# Side-chain replacements in a minibinder against a Desulfomicrobium cupin

The target is a Cupin 2 conserved barrel domain protein from Desulfomicrobium. Its site consists mainly of strands and the loops between them, and faces a helical minibinder of 81 residues.

Target sequence: MITKNDDTAWHELIPGISVSTLVHGDKTLMARFELKEHSFLPVHSHMHEQTGYLVSGHMTMTIGTQEHHFGPGDSWCIAPGVEHGAVIHETCLAIEVFSPVREDYLPYLPAKK

Starting binder: LKQLSDEEGEEALRYIVENKDKPDEIAELLFSPHADALKEFSPEEQVYLLLSLVLMYVRSERMREKIREEMKKYPDFAKRI

In silico complex, binder last:
């Protein structure tokens, strides 16, 4: 599976937070997130392991009980079941990979031509 | 964005619970940078999100559990994330 950027579309999960599922295989799903300035990601958890990379923007993420300030080029890993949330200081673009595949994110794949 | 002591967390939790009918006033007082973003949500969702903000800044497991118990009284729309 490949996805060209021109075929991607944004899907709003909650106000200020949008997702585009880019690609997936049998074991991993890659998504792209836009997190608008002054929005926040509520504290949540899931059993998917999550790795992320910040393309642009600035945010403070709480992972478990630890606070981390992220800027462009920074990365993180969130173990399964670990609570996390974020406060967005400057509109962020992030790439995140989930393992196993998040089936609830499959609808956010590019529309079939 | 500052860590809250247990006393500050308990005070914030109590204030949110006592003023849950006016979440916009809570947001302006406690989390003013987020107040405009919260207006996009229903009042009930706003209370949930305010509790989630407190949970992010409180470190003790005792206070975190108190906040989680209060959040259970509201719809978990964060499950979409």

All structures and outcomes here are computed rather than measured, with each design judged at its predicted interface. Each mutant is compared with the parent sequence, the best design so far, and its replacements are carried forward only if it ranks better.

## 1. F77E

The replacement F77E ranks worse. In the parent sequence, Phe77 lies in the binder's terminal loop against target Ile14, which glutamate hardly reaches. The likely cost is a negative charge placed beside a nonpolar patch.

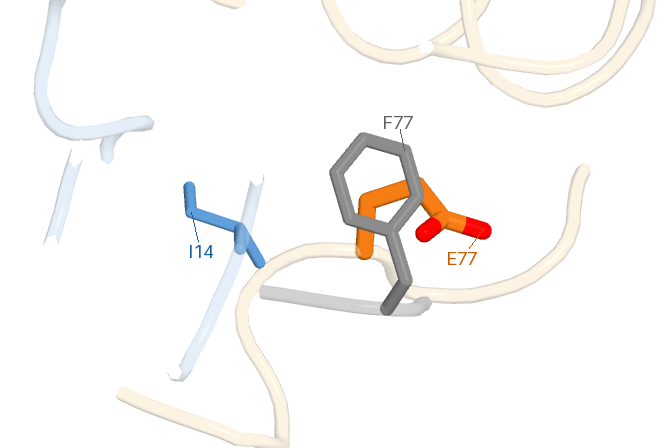
F77E beside target Ile14, with the old side chain in gray, the new one in orange and target residues in blue. In every panel, a dashed line is a polar contact in that particular model; some don't hold up in repeat predictions, and the text doesn't count them.

## 2. I81V

I81V leaves the ranking about level. The binder's last residue nestles among target Ile14, Leu41, Pro42 and His44, and its backbone hydrogen-bonds to Arg102 and Tyr105. Valine gives up only Pro42, so a slightly smaller branched side chain appears sufficient.

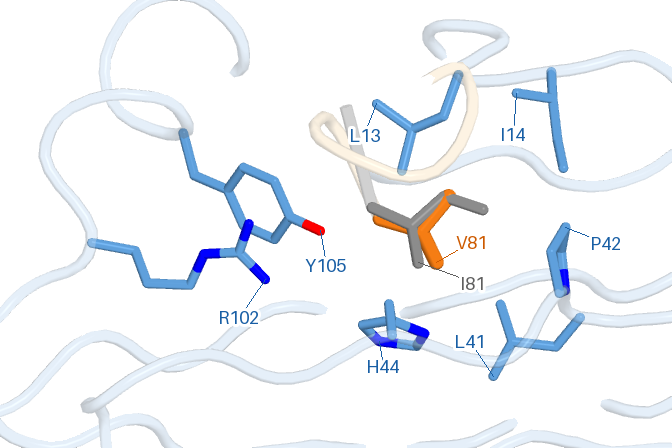
I81V among target Ile14, Leu41, Pro42, His44, Arg102 and Tyr105.

## 3. L49I

Little changes in rank with L49I. Leu49, in binder helix 4, rests on target Phe40 and Pro42, whereas isoleucine keeps only Phe40. Contacts elsewhere are both gained and lost, and these shifts may balance out.

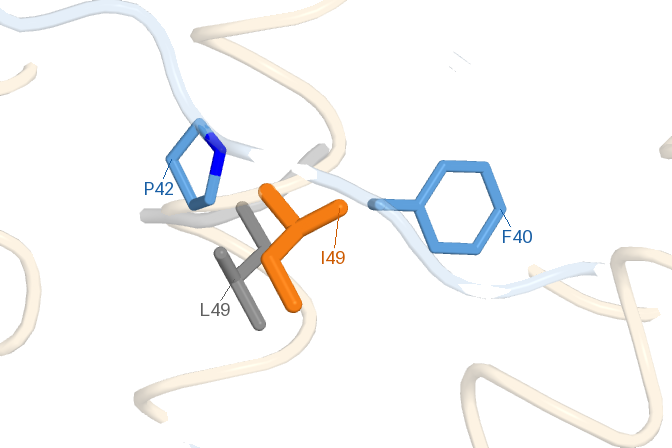
L49I with target Phe40 and Pro42.

## 4. R68H

R68H is expected neither to help nor to hurt. In binder helix 5, the salt bridge from Arg68 to target Glu83 becomes a hydrogen bond from histidine. This suggests that a polar contact can stand in for the charge pair.

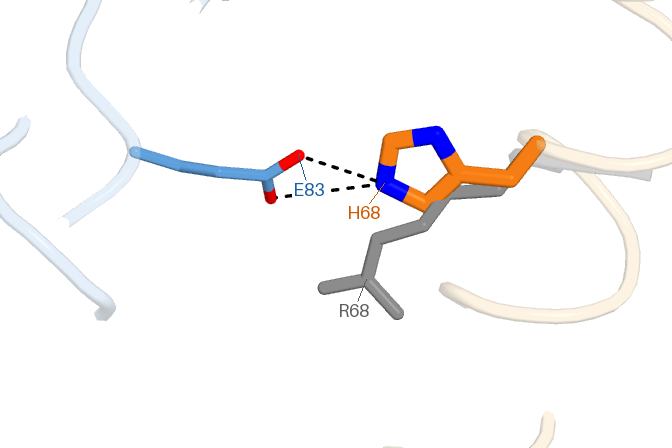
R68H next to target Glu83.

## 5. A37I and Y57R

Together, A37I and Y57R rank better, and this mutant becomes the parent sequence. In binder helix 3, alanine only grazes target His38 and Ser39, while the larger isoleucine settles against Pro15 and Ser39. In helix 4, Tyr57 brushes target Glu67 and Val87, and arginine finds no lasting partner. The added packing is a plausible cause, although neither replacement is tested alone.

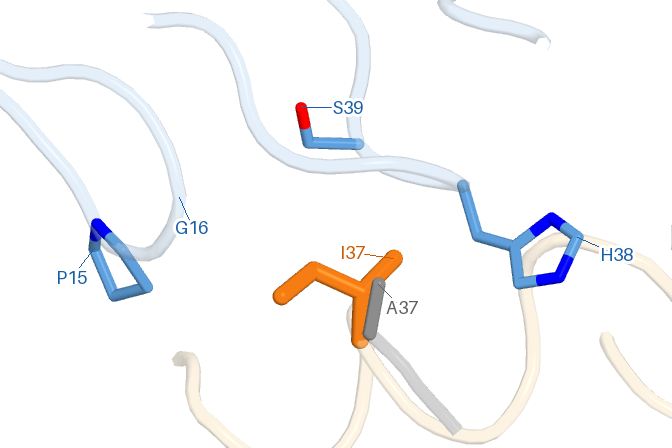
A37I with target Pro15, Gly16, His38 and Ser39.

## 6. P33E

P33E ranks far better and is carried forward. Its own contacts do not explain so large a gain: proline in binder helix 3 skims target His38, and glutamate only skims His38 and Val87. Elsewhere, binder Leu1 gains packing and a backbone hydrogen bond with target Glu67, and binder Ile37 reaches target Phe40. Removing the rigid proline may let the binder sit differently.

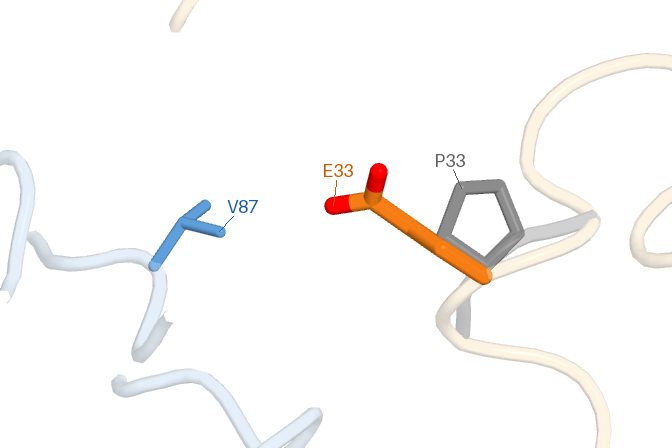
P33E near target Val87.

## 7. L53E

L53E is expected to hurt badly. Both side chains extend from binder helix 4 onto target Phe40, so the contact survives while its chemistry changes. A carboxylate held against a nonpolar ring probably sheds water without gaining a compensating partner.

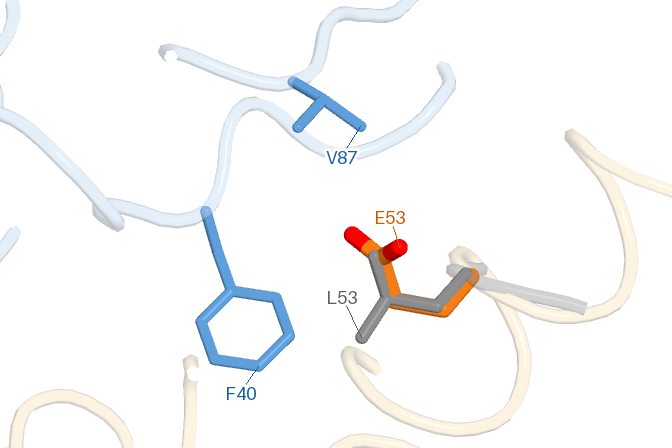
L53E with target Phe40 and Val87.

## 8. H34F

The H34F mutant ranks about the same as the parent sequence. His34, in binder helix 3, hydrogen-bonds to the backbone of target His38 and leans on Phe40 and Val87. Phenylalanine cannot make that bond but lies against all three residues, apparently an even trade.

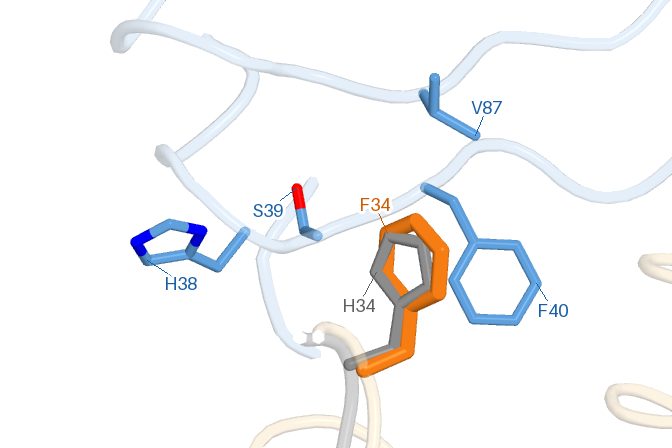
H34F with target His38, Ser39, Phe40 and Val87.

## 9. I81R

With I81R, the design ranks far worse. Arginine at the binder's end still meets target Ile14 and His44, but loses Leu41, Pro42 and both backbone hydrogen bonds. It also brings a positive charge close to target Arg102, so repulsion probably compounds the poorer fit.

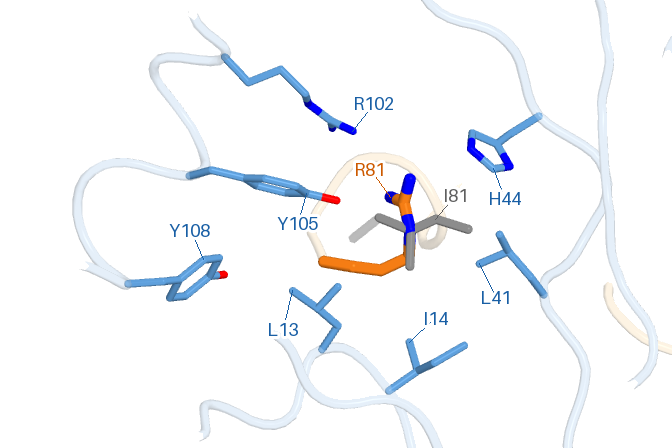
I81R among target Ile14, Leu41, His44, Arg102 and Tyr105.

## 10. E40Y

E40Y has no appreciable effect on rank. Glutamate and tyrosine both rest on target Pro15 from binder helix 3, and the aromatic ring finds no additional partner.

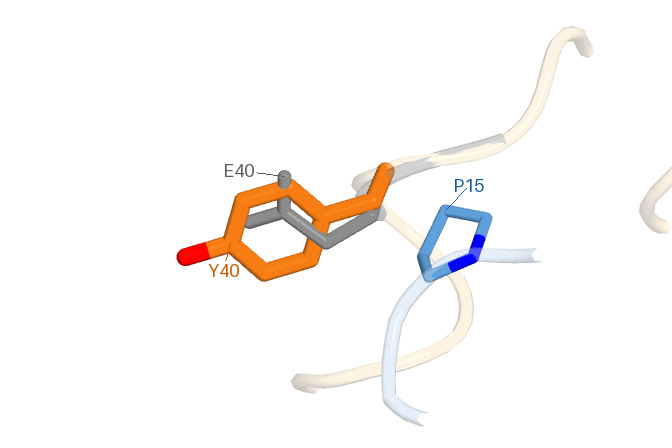
E40Y beside target Pro15.

## 11. A78L and I81S

The pair A78L and I81S ranks worse. In the binder's terminal loop, Ala78 merely brushes target His44, whereas leucine lies against Ile14 and Pro42. Serine, however, holds none of the packing or backbone bonds of Ile81. That loss seems to outweigh the gain, though the two effects are not separated.

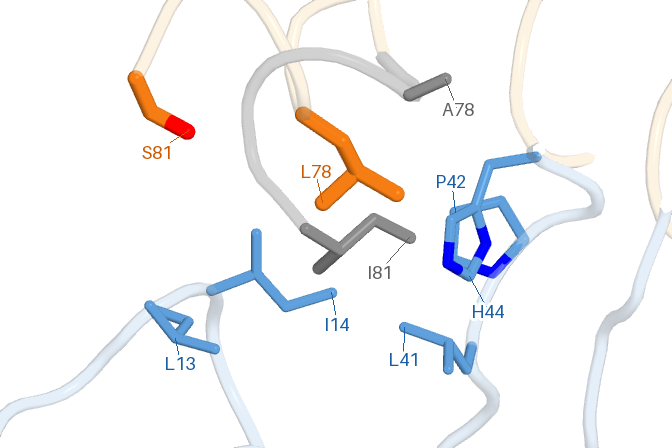
A78L and I81S near target Ile14, Leu41, Pro42 and His44, with the old binder laid onto the new pose.

## 12. R59N

The ranking holds steady with R59N. From this binder loop, both arginine and asparagine make only glancing contact with target Thr65, so there appears to be little to lose.

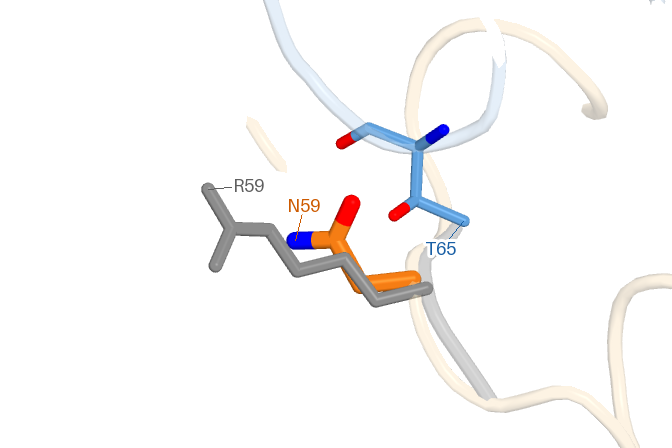
R59N near target Thr65.

## 13. L1R and M56N

Combining L1R with M56N is expected to hurt greatly. Binder Leu1 covers target Thr60, Glu67 and Val87 and makes a backbone hydrogen bond to Glu67; arginine scarcely reaches Thr60. In helix 4, Met56 spans target Pro42, Val43 and Gly85, while asparagine keeps Val43 and adds a hydrogen bond to Thr62. Lost nonpolar packing at either position, or both, could be responsible.

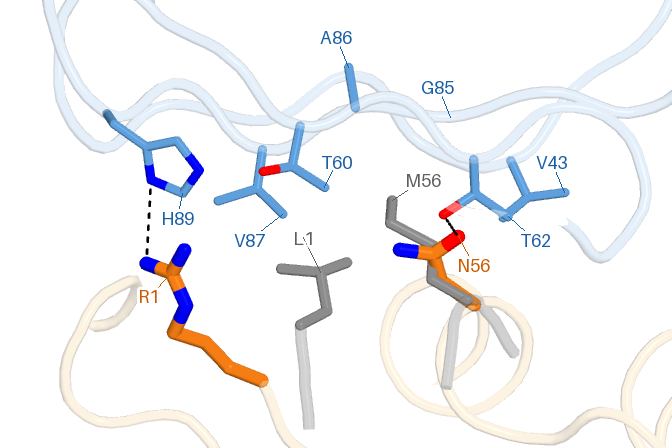
L1R and M56N with target Val43, Thr60, Thr62, Gly85 and Val87.

## 14. L53F and L55A

The mutant carrying L53F and L55A, both in binder helix 4, ranks far worse. Phenylalanine retains target Phe40 and adds Val87, but binder Leu1 and His34 lose their hold on that valine. Alanine all but gives up the contact of Leu55 with target Val43. Crowding by the ring and a gap left by alanine are both possible causes.

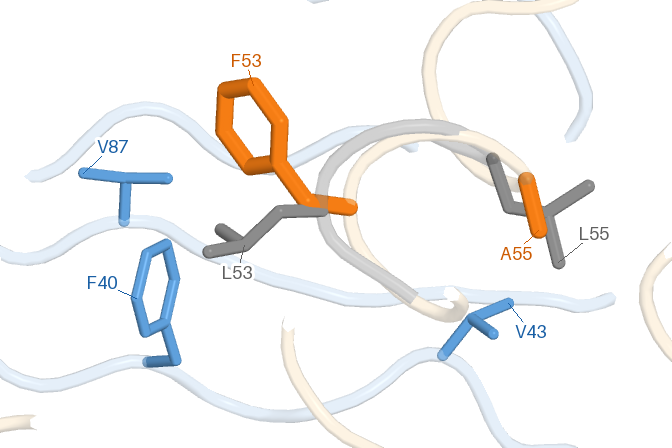
L53F and L55A with target Phe40, Val43 and Val87.

## 15. R57I and R64S

R57I with R64S is expected to hurt. Neither side chain at binder position 57 steadily engages the target. Arg64, in helix 5, lies along target Thr65 and forms a salt bridge with Glu83, and serine does neither. This makes R64S the likelier cause, without isolating it.

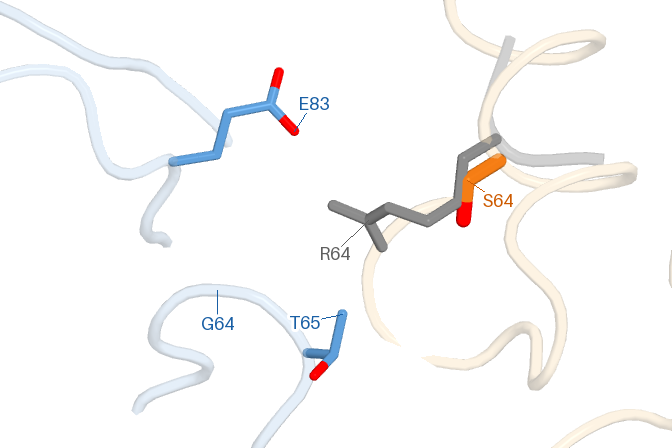
R64S with target Gly64, Thr65 and Glu83.

## 16. F77V

F77V ranks better and joins the parent sequence. Phenylalanine here contacts target Ile14 and Pro42, while valine only grazes Ile14. However, binder Ala78 now meets Pro42, and binder Arg80 hydrogen-bonds to the backbone of target Leu13. A smaller nonpolar residue may let the loop settle without the charge that glutamate brings to this position.

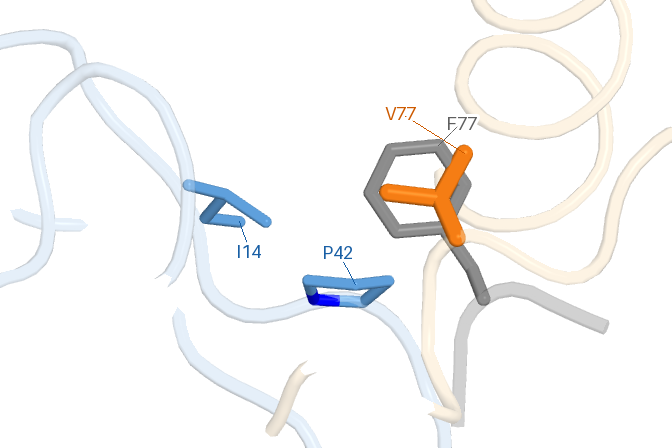
F77V beside target Ile14 and Pro42.

## 17. R68Y

A worse ranking follows R68Y. Tyrosine exchanges the salt bridge with target Glu83 for packing against it and a hydrogen bond to target Ser45. Since histidine is tolerated here, the missing bridge alone is an unlikely explanation. The bulkier ring may shift the binder, whose His34 loses its contacts with target His38 and Val87.

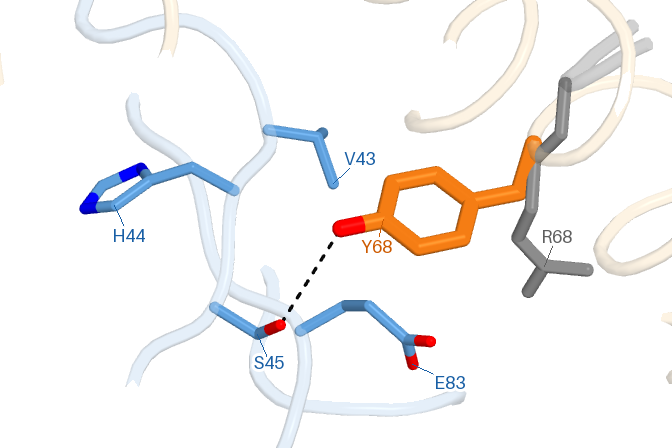
R68Y with target Val43, His44, Ser45 and Glu83.

## 18. H34Q

H34Q ranks roughly level with the parent sequence. Glutamine stays on target Phe40 but loses Val87 and the hydrogen bond to the His38 backbone. As with phenylalanine at this binder position, that bond appears dispensable.

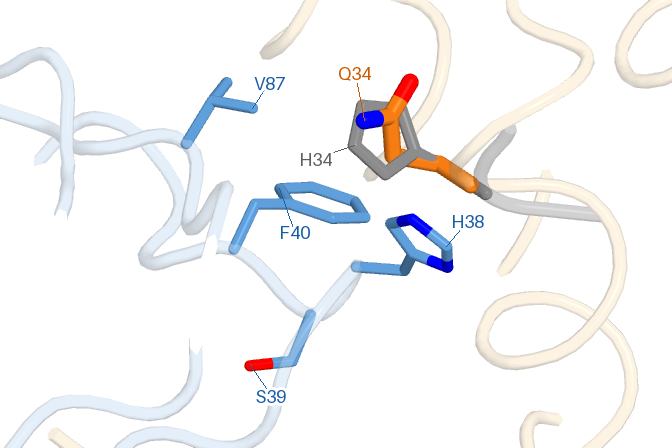
H34Q with target His38, Ser39, Phe40 and Val87.

## The final design and what the target favors

The best design is mutant 16, which carries P33E, A37I, Y57R and F77V. It ranks far better than the start, and its interface is predicted with confidence.

Final binder: LKQLSDEEGEEALRYIVENKDKPDEIAELLFSEHADILKEFSPEEQVYLLLSLVLMRVRSERMREKIREEMKKYPDVAKRI

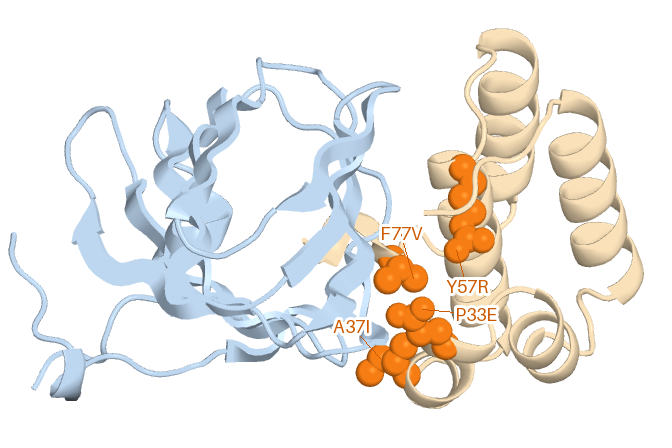
The final complex, with the target in pale blue, the binder in pale orange and side chains that differ from the start as orange spheres.

The predictions favor a nonpolar face on binder helix 4, where Leu49, Leu53, Leu55 and Met56 cover target Phe40, Pro42 and Val43. Binder Leu38 adds to the cover on Phe40, while Ile37 and Phe41 extend it to target Pro15. Both ends of the binder suit aliphatic side chains: leucine at position 1, and isoleucine or valine at 81, whose backbone bonds to target Arg102 and Tyr105.

Around this core, the predictions favor binder Arg64 and either arginine or histidine at 68, facing target Glu83. Glutamate is preferred to proline at binder position 33, and valine to phenylalanine at 77, although neither makes much direct contact. Positions 34, 40, 49 and 59 tolerate the replacements tried.

The binder changes expected to hurt are glutamate at 53 or 77, arginine at 81 and tyrosine at 68. On the less certain evidence of paired replacements, the predictions also disfavor polar residues at 1 and 56, a larger ring at 53, and very small side chains at 55, 64 and 81.